# Fitting a minibinder to a bacterial DUF2922 protein

The target is a bacterial DUF2922 domain-containing protein, and the sequence used may be just one domain of it. The binder has 82 residues. Every structure and every change in binding here comes from computation rather than measurement.

Target: MAAQRILEMAFNTQLGKTQRIRVYDAKDPITGAEVTAAMDDIIAKNIFTSTSGNLTGKIDARLVTTDSSDLSLS

Starting design: QPPPPDKVRLPPEDEEAVDADGRPANVFVIESDRVGLAAVRRAIALRRTLGARRIRFRFSPPVSGRSRRRIRRLYRRMLRAQ

The predicted pose of the binder on its target:
């Protein structure tokens, strides 16, 4: 079982709530510069909608790695 | 006013995107036949820039078979364009 890398990008919205966009199986390595460029592009192109309106600004981004192991049962 | 149906919708903030098996997945929600291929193409290209290779489409409410096939064909074509 391979570890999953999840990129989480958090944005401000027009109504003031936070909207996250998650990318599962994000590339490795990934840089802050690449993520910044992608987040700016998401805002500029306005291609996604949320229940809180358009995405208006970047808040943060993080890379979350998950891992799992099967346990043997007897 | 509701957003125009020609945009890809994100899941609600408090809901994780999952596939049919309940696993976390890169899911795009397509809400109508009016969501054009250009918007879908832009959404796919953006996620691929960040490394995502598998994208699932959820069609809710149901859309025409023609729209589903066109979107899936576009996605397959984009996978081959390396």
């Amino acid at each position: 079982m391979a570890a999953q890398r999840i990129l989480e990008m958090a944005f401000n919205t027009q109504l003031g709530k936070t909207q996250r966009i998650r990318v599962y199986d994000a590339k490795d390595p990934i840089t802050g510069a690449e993520v910044t460029a992608a987040m700016d592009d998401i805002i500029a192109k306005n291609i996604f909608t949320s229940t809180s309106g358009n995405l208006t600004g970047k808040i943060d981004a993080r890379l979350v790695t998950t891992d799992s192991s099967d346990l043997s049962l007897s | 006013q509701p957003p125009p149906p020609d945009k890809v919708r994100l899941p609600p903030e408090d809901e994780e995107a999952v596939d049919a098996d309940g696993r976390p997945a890169n899911v795009f929600v397509i809400e109508s036949d009016r969501v054009g291929l250009a918007a879908v193409r832009r959404a796919i290209a953006l996620r691929r820039t960040l490394g995502a290779r598998r994208i699932r489409f959820r069609f809710s409410p149901p859309v025409s078979g023609r729209s589903r096939r066109r979107i899936r064909r576009l996605y397959r074509r984009m996978l081959r364009a390396q």

In the starting model, the binder's N-terminal loop runs along the target's 46–49 loop. Binder V8 and L10 form backbone hydrogen bonds with target T49 and touch F48, and L10 also reaches Q19 and I21. Binder E13 makes a salt bridge with target R20, while binder P24 and N26 meet target Y24.

The binder's first helix supplies the rest. Its R42 lies against target K45 and I47, A43 against F48, L46 against A38, I42 and F48, and L50 among L7, M9, V23, I30 and A38. Each candidate mutates the baseline, the best design so far, which is initially this one.

## Candidate 1: L50→E

What L50→E produces is weaker predicted binding. Binder L50 sits among greasy target side chains, including L7, M9 and I30, and shares a backbone hydrogen bond with K27. With glutamate, the model finds no reliable placement for the binder, probably because burying a carboxylate there is costly. Leucine stays.

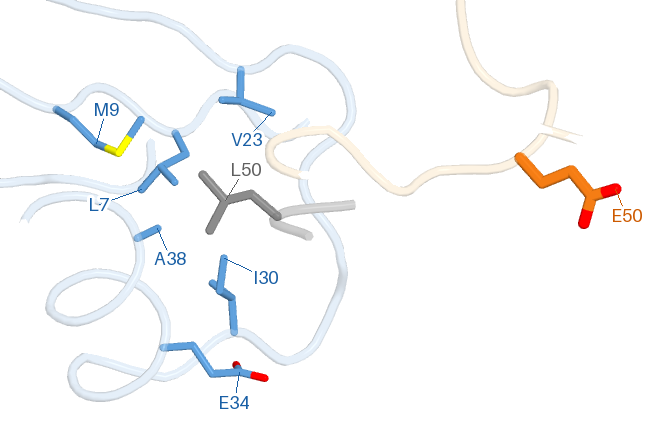
L50→E laid onto the earlier design's pose near target L7, M9, V23 and I30, with the old side chain gray, the new one orange and target residues blue. Throughout, dashed lines are the polar contacts of just the one model drawn; the text goes by what most predictions agree on, which may be fewer bonds.

## Candidate 2: E13→Q + L46→K

Should the binder carry E13→Q + L46→K, its affinity is predicted to fall. Glutamine removes the charge that pairs with target R20, and lysine puts a charge where leucine meets target A38, I42 and F48. No dependable pose emerges, and either mutation could be responsible. Neither is kept.

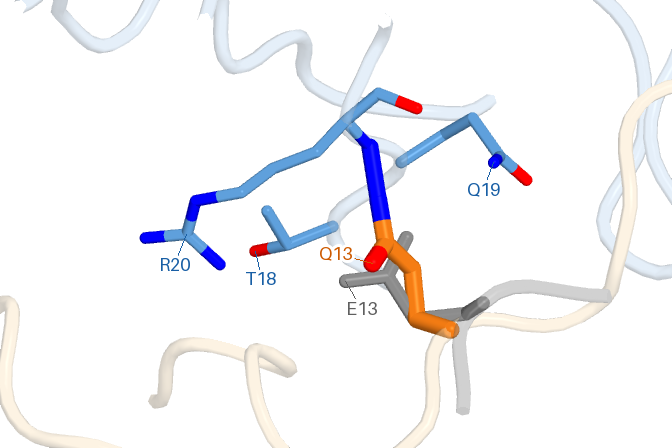
E13→Q beside target T18, Q19 and R20.

## Candidate 3: R53→K

Think of R53→K as an upgrade to predicted binding. Neither arginine nor lysine holds a lasting contact with the target from this binder loop, so the contacts do not explain the gain. K53 enters the baseline.

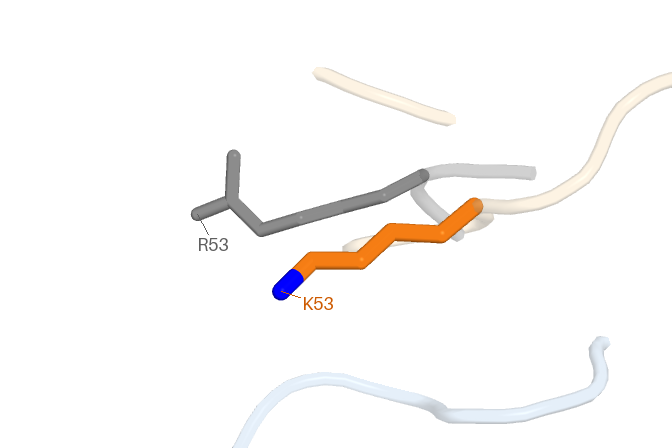
R53→K, with no target residue close enough to draw.

## Candidate 4: R9→L + F28→N

With R9→L + F28→N, the result is much weaker predicted binding. Binder R9 only grazes target T49, and F28, in the binder's first strand, has no consistent partner on the target, yet the candidate loses any clear pose. Replacing an aromatic strand residue with asparagine might unsettle the fold, but the two mutations cannot be separated. Both are dropped.

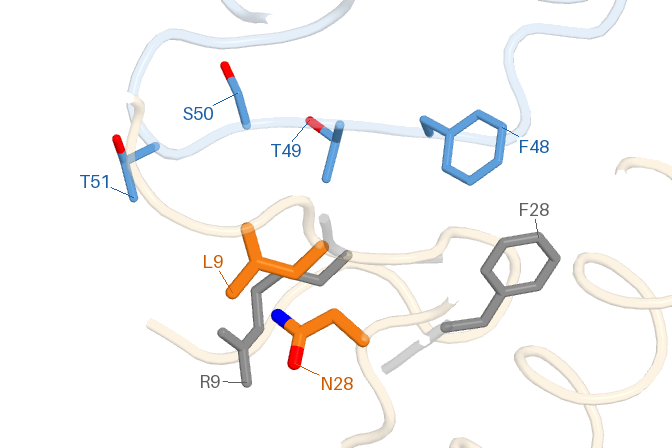
R9→L + F28→N with target F48, T49, S50 and T51.

## Candidate 5: L50→S

If the binder takes L50→S, its computed affinity falls steeply. Serine is too small and polar to replace leucine against target L7, M9, V23 and A38, and again the binder cannot be placed with confidence. Serine is uncharged, so the position appears to need nonpolar bulk as well as neutrality. The baseline stands.

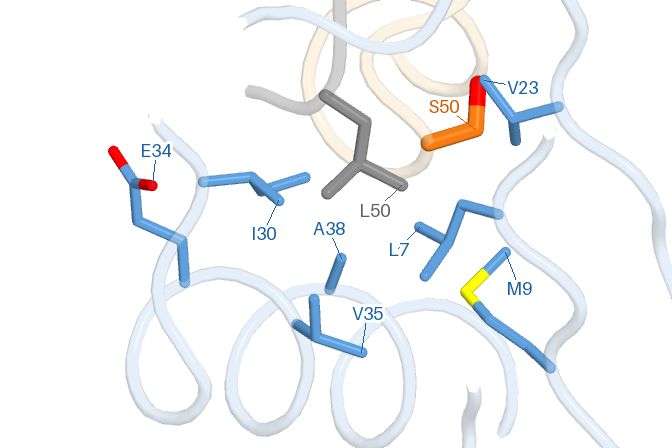
L50→S laid onto the earlier design's pose, among target L7, M9, V23, I30 and A38.

## Candidate 6: E13→Q

E13→Q on its own is a neutral mutation for predicted binding. In this baseline, glutamate hydrogen-bonds to target Q19 and the R20 backbone and forms salt bridges with R20 and R22. Glutamine merely brushes that strand, so these polar contacts seem to contribute little overall. That makes L46→K the likelier cause of the loss in candidate 2, although the baseline has since changed. E13 stays.

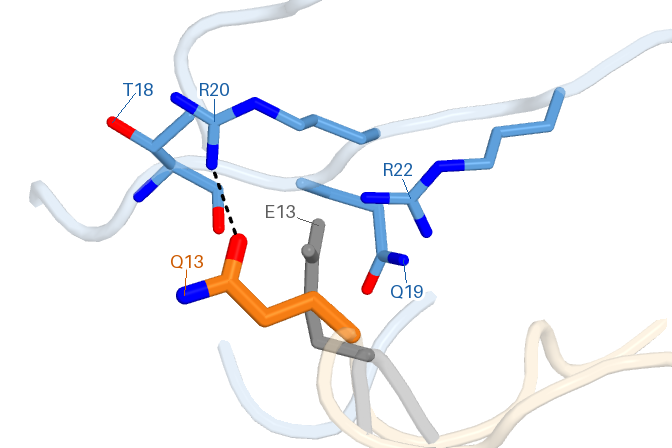
E13→Q alongside target T18, Q19, R20 and R22.

## Candidate 7: A25→P

What comes of A25→P is weaker modelled binding. Binder A25 makes only glancing contact with target Y24, too little to explain why the proline variant has no settled pose. Proline may instead distort the backbone just before the binder's first strand. It is not kept.

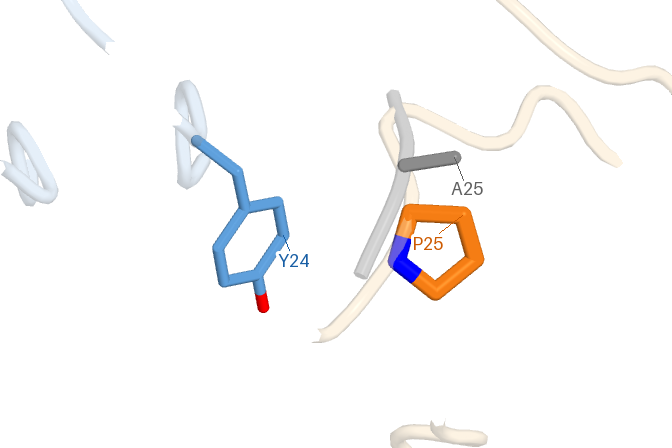
A25→P next to target Y24.

## Candidate 8: V8→L + R42→V

Should the binder carry V8→L + R42→V, its predicted affinity holds about steady. Binder L8 keeps the backbone hydrogen bonds to target I47 and T49 and adds I47 to its side-chain contact with F48. Binder V42 removes a positive charge near target K45 and touches F48 as well as I47. These plausible gains, with small shifts elsewhere, bring no net benefit, and the baseline is unchanged.

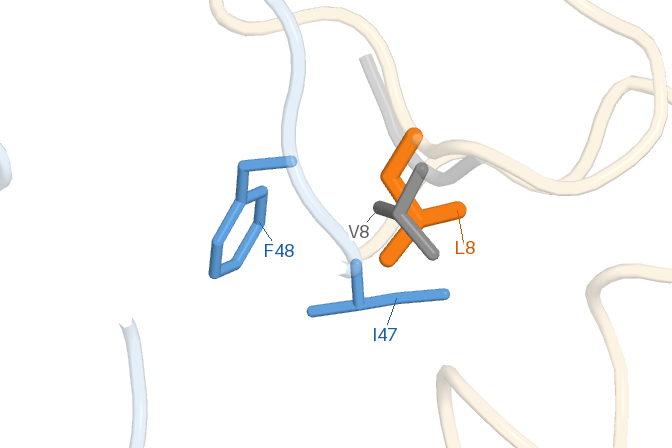
V8→L with target I47 and F48.

## Candidate 9: R42→L

Count R42→L as neutral for computed binding. Like valine, leucine at this binder helix position rests against target I47 and F48 and ends the close approach of like charges at K45. Removing that repulsion is apparently not enough, so arginine remains.

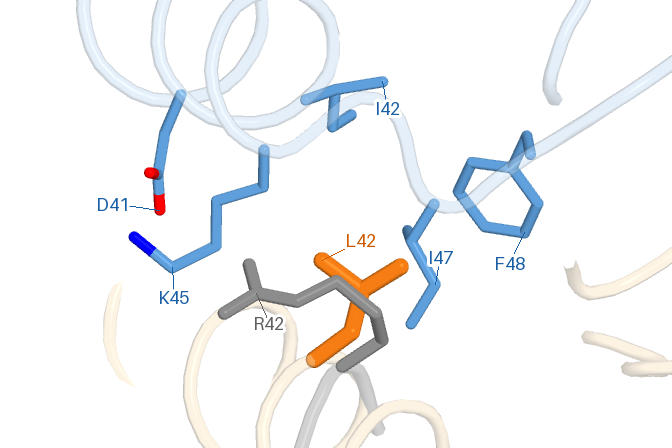
R42→L facing target D41, I42, K45, I47 and F48.

## Candidate 10: R54→I

R54→I produces far weaker predicted binding. Binder R54 is a loop residue with no persistent target contact in this baseline, yet isoleucine leaves the complex without a trustworthy pose. The baseline's contacts offer no explanation. Arginine is retained.

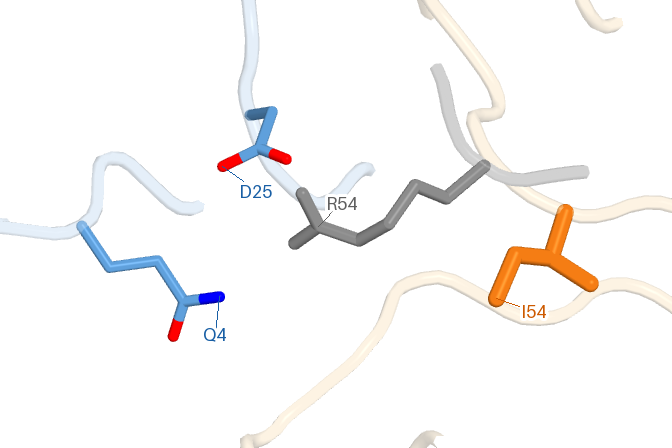
R54→I laid onto the earlier design's pose, near target Q4 and D25.

## Candidate 11: R42→M

Give the binder R42→M and its affinity is expected to rise. Where arginine touches target I47 and crowds the charge of K45, methionine lies against I42, K45, I47 and F48. Valine and leucine also remove the charge, so the advantage probably comes from a flexible, unbranched chain that reaches more of the patch.

Elsewhere, binder K7 gains contact with target F48 and N54, and binder N26 moves its hydrogen bond from the backbone of target Y24 to that of R22. M42 joins the baseline.

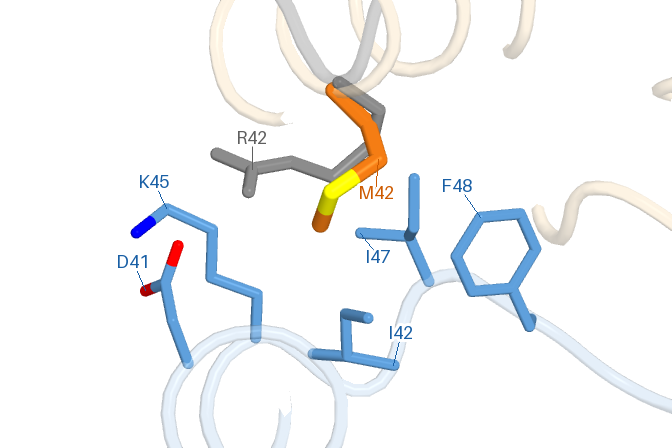
R42→M among target D41, I42, K45, I47 and F48.

## Candidate 12: A45→S

Think of A45→S as neutral for modelled binding. Alanine at this binder helix position has no regular contact with the target, and serine only skims target D41. The hydroxyl seems to find nothing useful to do, and alanine stays.

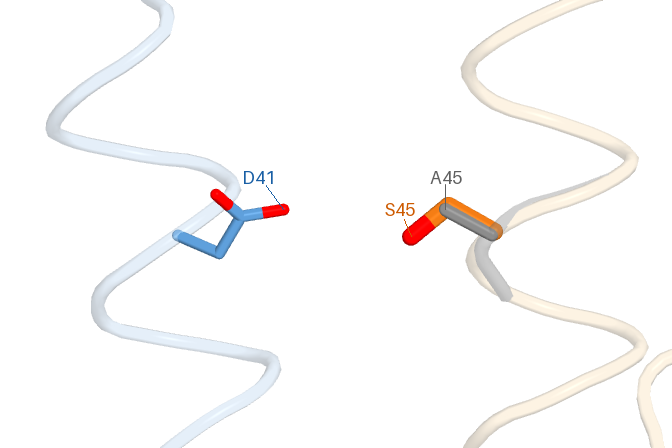
A45→S near target D41.

## Candidate 13: N26→L

What N26→L produces is much tighter predicted binding. In the binder's first strand, asparagine's hydrogen bond to the target R22 backbone gives way to leucine lying against target I21. Binder L10 already touches I21 in the starting model, so leucine plausibly extends a hydrophobic cluster and spares the cost of burying an amide. The gain comes even though binder E13 loses its salt bridge with target R20. L26 is carried forward.

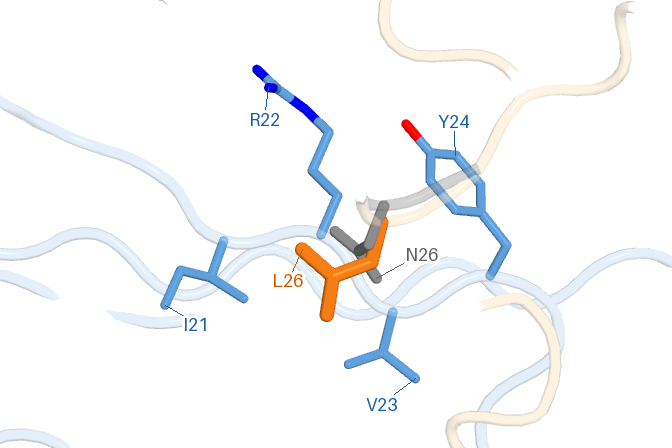
N26→L against target I21, R22, V23 and Y24.

## Candidate 14: R9→D + P24→S

Should the binder carry R9→D + P24→S, its computed affinity falls. Binder D9 has only a light touch on target T49, where arginine makes fuller contact, while S24 still meets target Y24 as proline does. New polar contacts elsewhere, including the restored salt bridge from binder E13 to target R20, do not compensate. Lost packing at position 9 or a looser loop at 24 could be the cause. Neither is adopted.

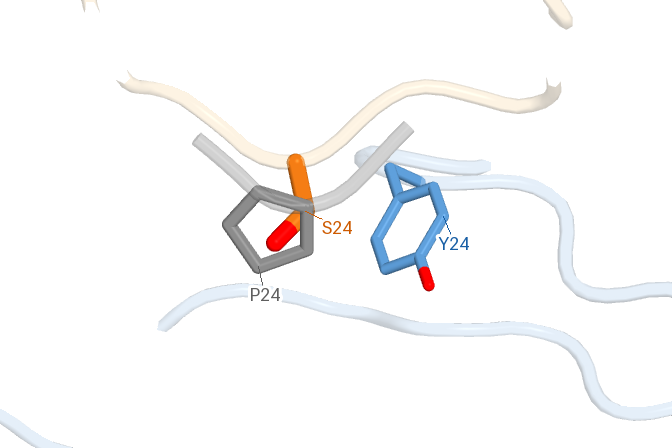
P24→S beside target Y24.

## Candidate 15: A25→L + F28→M

Treat A25→L + F28→M as neutral for predicted binding. Binder L25 grazes target Y24 just as alanine does. Binder F28 now contacts target F48, and methionine preserves that contact, suggesting that another large hydrophobic residue can serve. The baseline keeps A25 and F28.

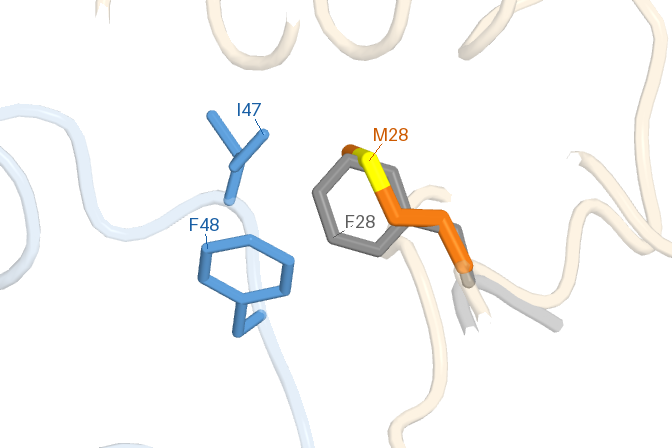
F28→M with target I47 and F48.

## Candidate 16: V35→A + T49→D

V35→A + T49→D yields tighter predicted binding. Both sit in the binder's first helix, and position 35 stays clear of the target before and after. Binder T49 lightly touches target K27 and A38, whereas D49 makes a backbone hydrogen bond to K27. Binder K7 also trades a bond to the target N46 backbone for one to N54, and binder A38 meets target I47.

An acid may suit the neighbourhood of target K27, but no salt bridge appears, and neither mutation is tested alone. Both enter the baseline.

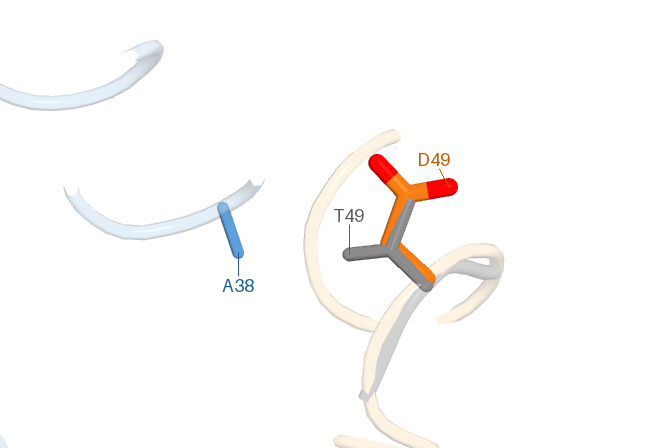
T49→D near target A38.

## Candidate 17: V8→I

If the binder carries V8→I, its modelled affinity holds about steady. Isoleucine keeps the backbone hydrogen bonds to target I47 and T49 and touches I47 as well as F48, while some packing along the binder's helix is lost. As with leucine, extra bulk seems to add little where the backbone does the pairing. Valine stays.

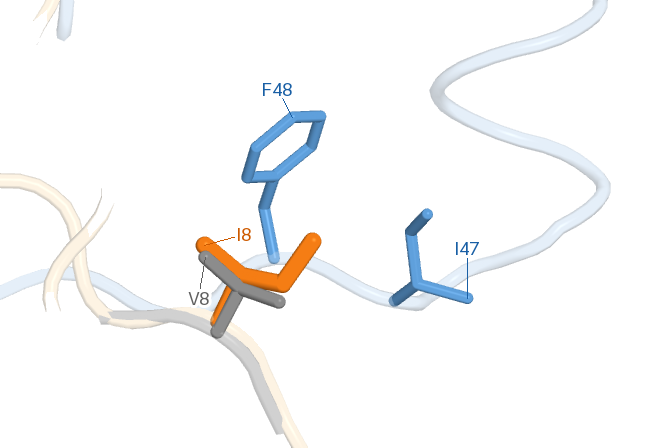
V8→I against target I47 and F48.

## Candidate 18: E13→D

Think of E13→D as another option that leaves predicted binding about level. The shorter acid keeps the hydrogen bonds to target Q19 and the R20 backbone, and takes its salt bridge from R22 to R20. Together with the glutamine result, this suggests a tolerant position. E13 is retained.

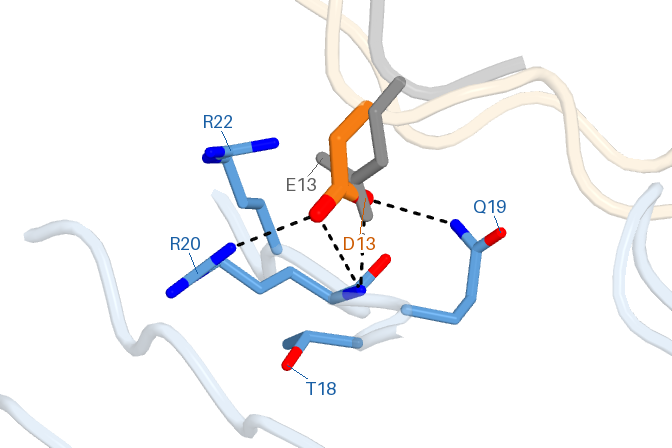
E13→D alongside target T18, Q19, R20 and R22.

## Candidate 19: L50→Y

What L50→Y produces is weaker computed binding. Tyrosine keeps the backbone hydrogen bond with target K27 and the contacts with I30 and A38, and it now touches E34 and bonds to its backbone. However, it gives up target L7, M9 and V35. The ring is probably too large to follow leucine into the pocket, so leucine stays.

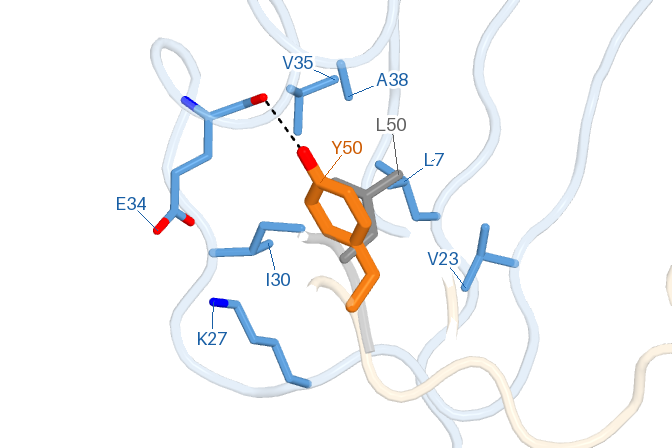
L50→Y among target L7, V23, K27, I30, E34, V35 and A38.

## The final design

The best design is candidate 16, which carries N26→L + V35→A + R42→M + T49→D + R53→K. It is predicted to bind far better than the starting design, with a confidently modelled interface.

Final design: QPPPPDKVRLPPEDEEAVDADGRPALVFVIESDRAGLAAVRMAIALRRDLGAKRIRFRFSPPVSGRSRRRIRRLYRRMLRAQ

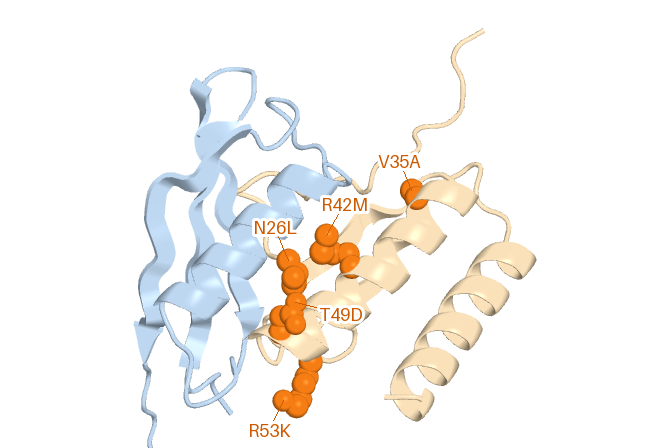
The whole final complex, with the target pale blue, the binder pale orange and side chains that differ from the start as orange spheres.

## What this target wants

The predictions favor well-fitted hydrophobic side chains. Binder position 50 wants leucine in the pocket of target L7, M9, I30, V35 and A38, where glutamate, serine and tyrosine all fare worse. Position 26 does much better with leucine against target I21 than with asparagine. Position 42 prefers methionine across target I42, K45, I47 and F48, while the branched residues tried bring no gain. Binder L10, F28 and L46 complete the nonpolar surface, and positions 28 and 46 are probably best kept hydrophobic, though that rests on paired mutations.

The modelled interface also keeps the backbone pairing of binder residues 8 and 10 with target I47 and T49, and valine, leucine or isoleucine suits position 8. Salt bridges from position 13 appear optional. K53 is favored for reasons the contacts do not show, and A35 and D49 are supported only as a pair.

The predictions argue against proline at binder position 25, against both paired mutations that replace R9, and against isoleucine in place of R54, which in the final model forms a salt bridge with target D25.